A tyrosine on a loop of the target marks this site, offering a binder both an aromatic ring and a stretch of backbone to pair with. Beside it runs a helix rich in acidic residues. The target is a HicB-like antitoxin domain-containing protein from a Desulfovibrionaceae toxin-antitoxin system, and its partner here is a 70-residue minibinder. All structures and binding changes described are computed, and none comes from a lab measurement.

Target sequence: MRYPLLVSKDAGSSYGGILPDFPGCYPMGETLDELLDNVQDAVETWMLGEDPEIFPQPSRLEDVQRLEEADGKVLLLVEVNPDFLDSTPQRINITVPRYALGLIDKAAKASGSTRSAYLVSSALERVQPRG

Starting binder: QLEFENNPANRGLSLEDFEEFVEEKKEEEGLLPKTFGSALLAFLIEKGNPYTPSLKFARAMYEIYKEIRQ

The two are predicted to dock like this:
């Protein structure tokens, strides 16, 4: 889906972004390309711990350009992929060696996590999402 | 640690400072925002950094927030 992005260049020579549909979401980059590359991660950060149902619909460009915060800024359309919102829990059955399960449970407890949370977070860490 | 340092959006931020911020706000009745997003924004305002941190850094901050919130 495409969302309005307000772009300005800070006095410190970096590019700052404002996503009006995501209040408090301010991606940045040292170049314009880097700013645009960072929009997706900034939106995913903004959604951390939120119900997917609150994910906003895009504002119209003509409405955004009338905002006071748009004054003196460049207005762009950027792609935001909502696929990361699909966090529906899936129940799975796995076979785990008894010794390994003991170690996993000990590690999960030591980190303040459930077995499931520890397994998922540990596996996702190895996937190495966008930096 | 490495990726946090290489991202200019994370500049001047530390997980240790965020942890102290969240603990302090929780101890002061009603001052810890009820959502991670609101807590993060309050922290960024206090640090004078308006920019959204990298997702990897923010996920680490989110885990800290969840731990202390509970």
């Amino acid at each position: 889906m495409r969302y309005p992005l307000l772009v300005s260049k800070d006095a410190g020579s970096s590019y700052g972004g404002i996503l009006p549909d995501f209040p408090g979401c301010y991606p940045m980059g040292e170049t314009l390309d880097e700013l645009l590359d960072n929009v997706q991660d900034a939106v995913e950060t903004w959604m951390l711990g939120e119900d997917p149902e609150i994910f906003p619909q895009p504002s119209r460009l003509e409405d955004v350009q009338r905002l006071e915060e748009a004054d003196g800024k460049v207005l762009l359309l950027v792609e935001v992929n909502p696929d990361f919102l699909d966090s529906t829990p899936q129940r799975i059955n796995i076979t785990v060696p008894r010794y390994a399960l003991g170690l996993i449970d000990k590690a999960a407890k030591a980190s303040g996590s459930t077995r499931s949370a520890y397994l998922v977070s540990s596996a996702l860490e190895r996937v190495q999402p966008r930096g | 640690q490495l990726e946090f340092e290489n991202n200019p959006a994370n500049r001047g931020l530390s997980l240790e400072d965020f942890e102290e911020f969240v603990e302090e706000k929780k101890e002061e009745e009603g001052l810890l925002p009820k959502t991670f997003g609101s807590a993060l924004l309050a922290f960024l305002i206090e640090k004078g950094n308006p920019y959204t941190p990298s997702l990897k850094f923010a996920r680490a901050m989110y885990e800290i927030y969840k731990e202390i919130r509970q």

In the starting model, the binder's Y51 and T52 lie against that tyrosine, target Y26, while binder P8 and A9 cover target M28. The binder's second and third helices meet the target around T45 and L48. Every edit is to the binder, and each step is compared with the incumbent, the best design so far.

What does F36I do in the binder's second helix? It comes out far behind in the prediction. The phenylalanine rests on target L48, whereas the isoleucine variant has no reliably placed complex. Isoleucine is shorter and branches close to the backbone, so it may be a poor substitute for the ring's flat surface. The starting design remains the incumbent.

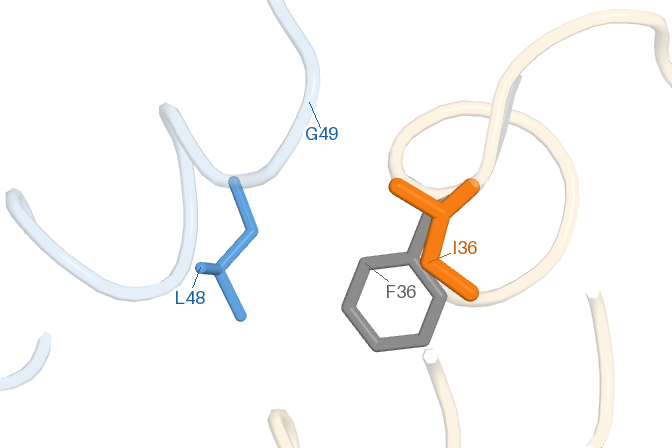
F36I near target L48 and G49, with the old side chain gray, the new one orange and target residues blue. These views use one predicted model apiece and draw its polar contacts as dashes; the discussion ignores those that don't recur across predictions.

How does A58I fare in the third helix? This variant is expected to be a much weaker binder and is dropped. The alanine's methyl group sits against target T45, and with isoleucine the model cannot settle on a binding arrangement. A plausible reading is that the helix approaches the target too closely here to admit a larger group.

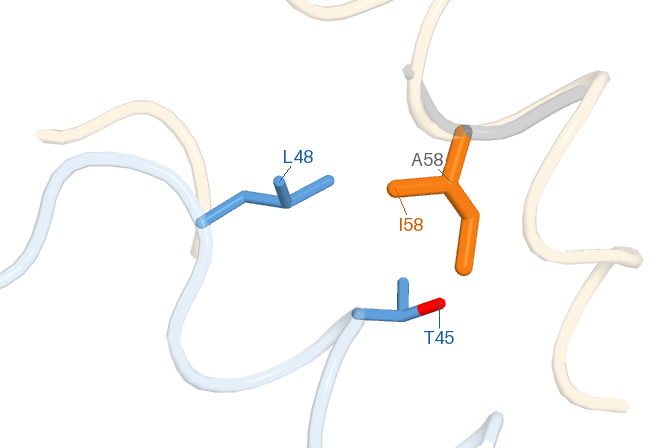
A58I, laid onto the earlier design's pose, with target T45 and L48.

What follows from L40R in the second helix? It comes out ahead in the prediction and becomes the incumbent. Leucine only grazes target T45, but arginine lies against it and donates a hydrogen bond to its backbone. Binder R59 also gains a salt bridge with target E44. Arginine's length and polar tip probably let it use a surface that leucine hardly reaches.

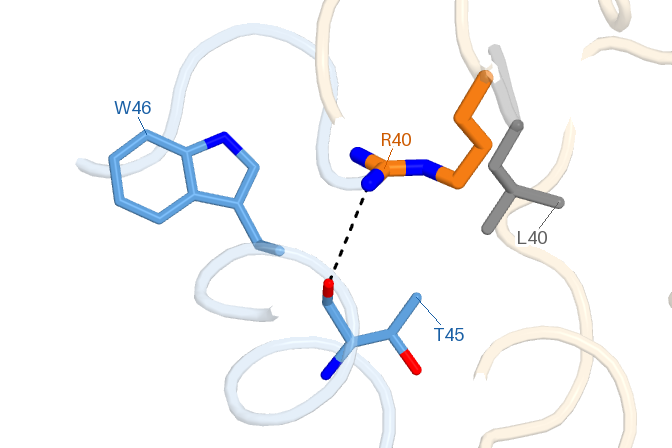
L40R beside target T45 and W46.

What happens with L55I in the third helix? The result is expected to be a weaker binder, so leucine stays. Both isomers touch target D41, E44 and T45, and the contacts therefore do not explain the loss. Isoleucine's branching may fit the surface, or the binder's own helix, less comfortably.

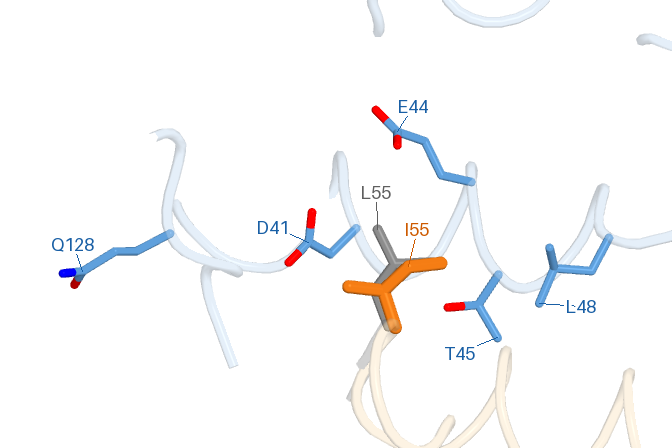
L55I among target D41, E44, T45 and L48.

Does T52S, in the loop before the third helix, change anything? The prediction is essentially level, and the incumbent stands. Serine keeps the backbone-to-backbone hydrogen bond with target Y26 and the contact with A42, but loses threonine's side-chain bond to the Y26 backbone and its contact with T45. Elsewhere, binder P8 and A9 leave target M28, while binder P50 meets target Y26 and binder Y51 meets target G16. These shifts may offset one another.

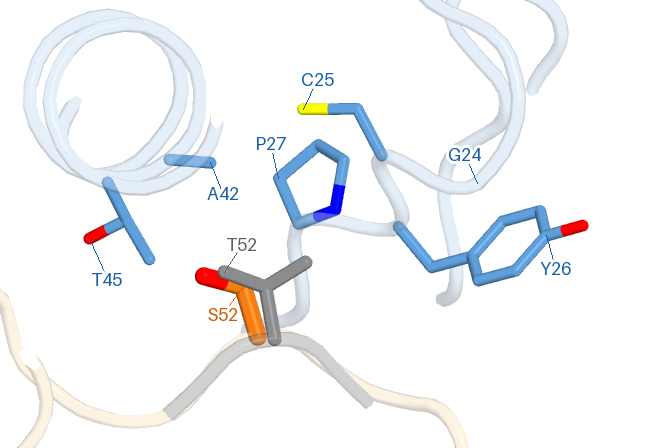
T52S with target Y26, A42 and T45 and their neighbors.

What comes of I45E in the second helix? The variant is expected to be a stronger binder and takes over as incumbent. Neither residue at binder position 45 makes a lasting contact with the target, so the interface offers no explanation. Glutamate may suit the binder's own helix or surface better, though that is conjecture.

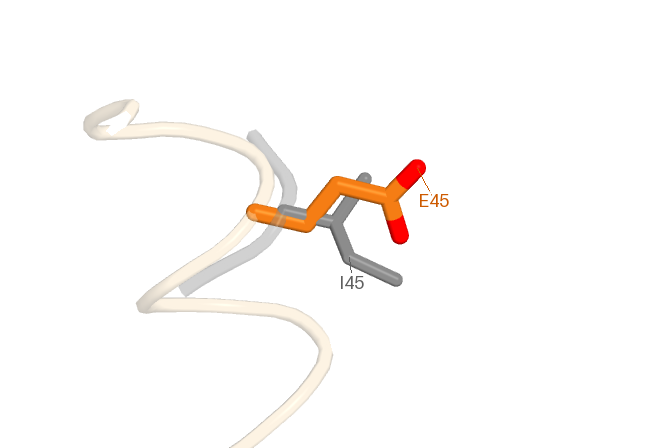
I45E, with no target residue close enough to be drawn.

How does the pair N7R/G37R, in an early loop and the second helix, perform? Together the edits come out ahead in the prediction, and both are carried forward. Binder N7 has no stable target contact, while R7 forms a salt bridge with target D41. Binder G37 just brushes target E50, while R37 lies along W46 and E50 and hydrogen bonds to the W46 backbone.

Binder Y51 also gains contact with target Y26, although the R59 bridge to target E44 and the Y62 contact with target L48 disappear. Positive charge makes sense on this acidic surface, but neither edit can be credited separately.

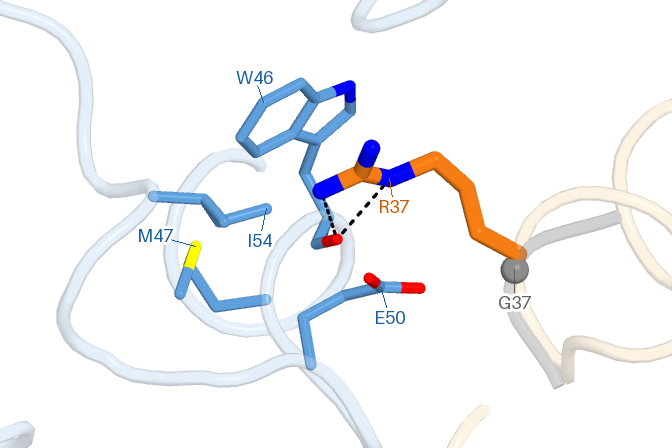
G37R beside target W46, M47, E50 and I54.

What is the effect of L55N? It draws roughly even in the prediction and is not adopted. In the incumbent, leucine touches target D41, E44, T45 and L48. Asparagine replaces that packing with hydrogen bonds to D41 and T45, the first involving backbone. The polar bonds appear to compensate for the lost nonpolar surface.

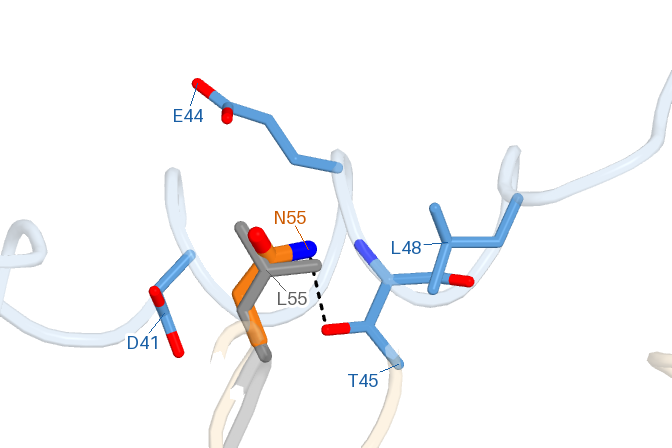
L55N among target D41, E44, T45 and L48.

Where does F36Q leave the design? It falls behind in the prediction, and phenylalanine is retained. Glutamine hydrogen bonds to the backbone of target L48 in place of the ring's packing, and binder R40 loses its contact with target T45. Here a polar bond seems insufficient payment for uncovering a leucine.

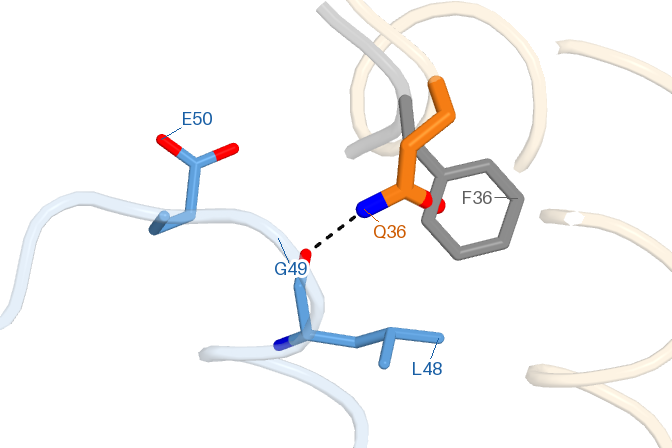
F36Q near target L48, G49 and E50.

What about R37F? The variant is expected to be a far weaker binder and is set aside. Arginine both lies against target W46 and E50 and bonds to the W46 backbone, whereas phenylalanine yields no dependable model of the complex. An aromatic ring might seem a natural partner for tryptophan, but it cannot donate that bond, and its rigid bulk may fit badly.

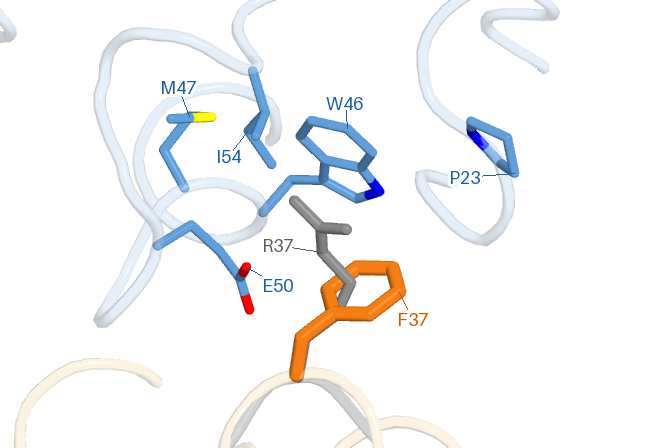
R37F, laid onto the earlier design's pose, near target W46, M47, E50 and I54.

How does T52Y compare with the incumbent? It lands far behind in the prediction, so threonine stays. The backbone pairing with target Y26 and the contact with A42 survive, and the ring reaches target P27 and N38. Binder R37 even gains a salt bridge with target E50. Threonine's side-chain hydrogen bond and T45 contact vanish, but serine gives those up without a net cost, which points to tyrosine's bulk as the likelier problem.

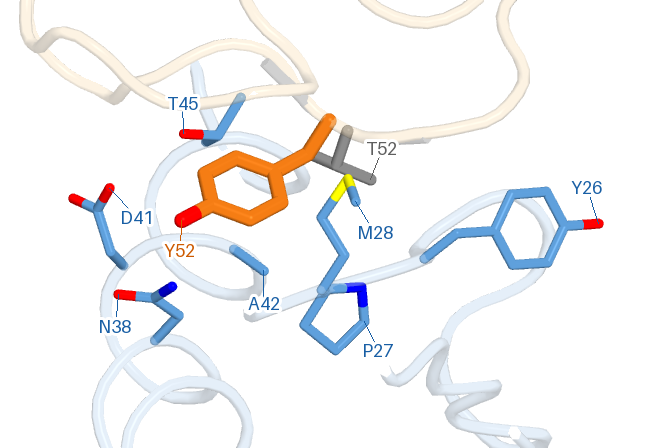
T52Y with target Y26, P27, N38, A42 and T45.

What does F36W bring? A much weaker binder is expected, and the edit is discarded. Like phenylalanine, tryptophan touches target L48, and it adds a hydrogen bond to that residue's backbone. Binder R37 bridges to target E50 and binder Y62 regains L48, but binder R40 and L41 lose target T45 and G24, respectively. The larger ring may displace the second helix, costing more than the new contacts return.

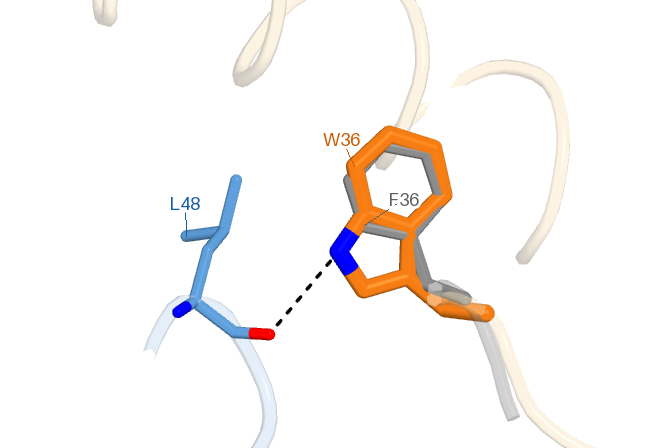
F36W beside target L48.

How does L55A turn out? The prediction puts it behind, leaving the incumbent in place. Alanine scarcely reaches target D41 and T45 and gives up leucine's contacts with E44 and L48, although binder R37 again bridges to target E50. Unlike asparagine, alanine has no polar side chain to make up for lost packing, which probably accounts for the difference.

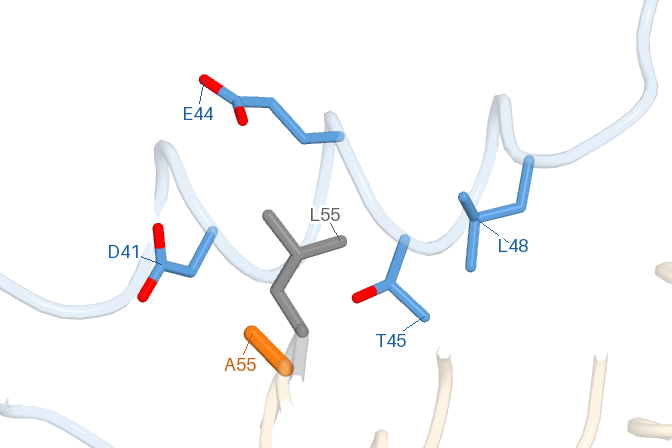
L55A with target D41, E44, T45 and L48.

What results from R37I? It is expected to be a weaker binder, and arginine is kept. Isoleucine still touches target W46 but loses the hydrogen bond to its backbone and the contact with E50. Taken with the phenylalanine result, this suggests that nonpolar contact alone does not replace arginine's reach and polar tip.

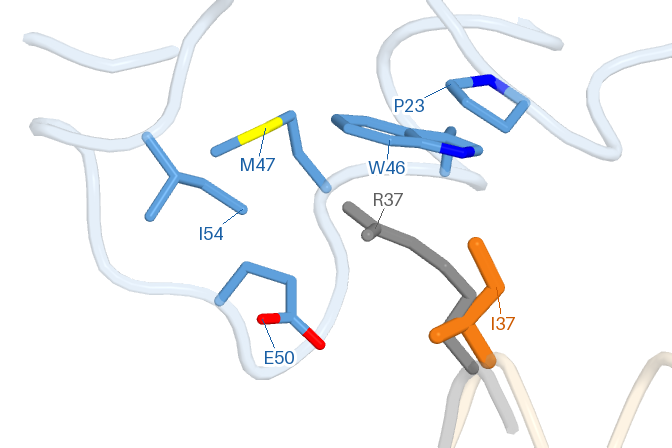
R37I near target W46, M47, E50 and I54.

Does P50I, in the loop before the third helix, make a difference? The predicted binding is about the same, and proline remains. Isoleucine rests against target Y26, which proline only skims. The added contact brings no evident benefit, perhaps because it comes at the price of proline's stiffening of the loop.

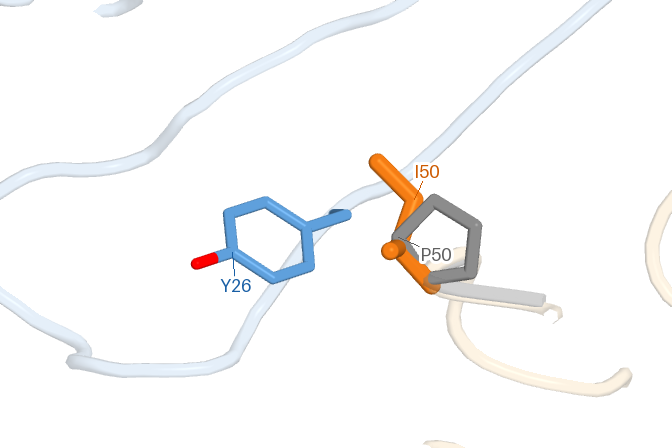
P50I beside target Y26.

What does K56Q do in the third helix? It runs level with the incumbent in the prediction and is not taken up. Neither lysine nor glutamine holds a persistent target contact. Binder Y62 gains target L48 while binder Y51 loses target Y26, and the charge at this position appears to matter little.

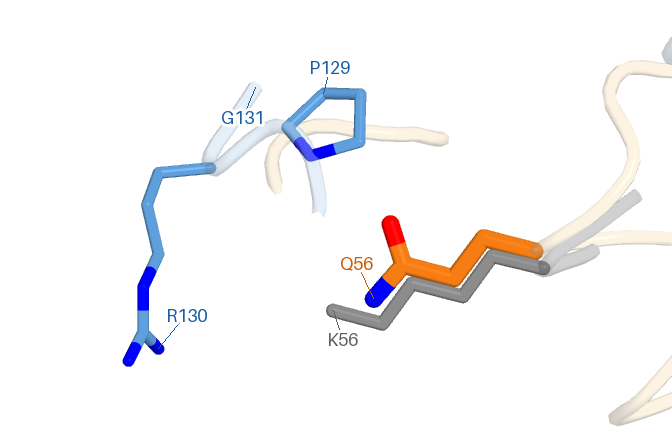
K56Q with target P129, R130 and G131.

The best design overall carries N7R/G37R/L40R/I45E. It is expected to be a much stronger binder than the starting design, and its interface is modelled with confidence. In that model, the unedited binder R11 also forms a salt bridge with target E30, and binder R40 touches target T45 without the hydrogen bond seen earlier.

Final binder: QLEFENRPANRGLSLEDFEEFVEEKKEEEGLLPKTFRSARLAFLEEKGNPYTPSLKFARAMYEIYKEIRQ

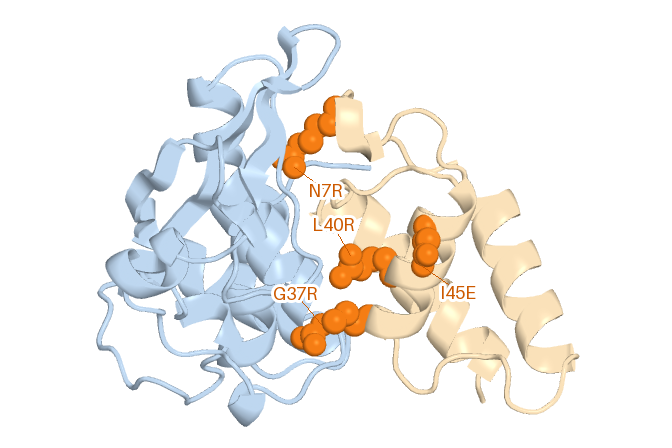
The final complex, with the target pale blue, the binder pale orange and side chains that differ from the start as orange spheres.

For this target, the predictions favor a closely fitted core bordered by arginines. Binder position 36 does best with phenylalanine against target L48, and position 58 with alanine against target T45. Position 52 calls for a small residue, threonine or serine, whose backbone pairs with target Y26. Position 55, over the target's acidic helix, accepts either leucine's packing or asparagine's hydrogen bonds.

Arginine is favored at binder position 40, by target T45, and at 37, by target W46 and E50. Binder R7 pairs with target D41, though its separate value is untested. Glutamate is preferred to isoleucine at binder position 45 for reasons the contacts do not reveal, while positions 50 and 56 tolerate the edits tried.

The predictions discourage bulk at binder positions 52 and 58, isoleucine or alanine at 55, nonpolar replacements at 37, and isoleucine, glutamine or tryptophan at 36. An extra hydrogen bond or salt bridge is no assurance of better predicted binding when it comes with a poorer fit at these positions.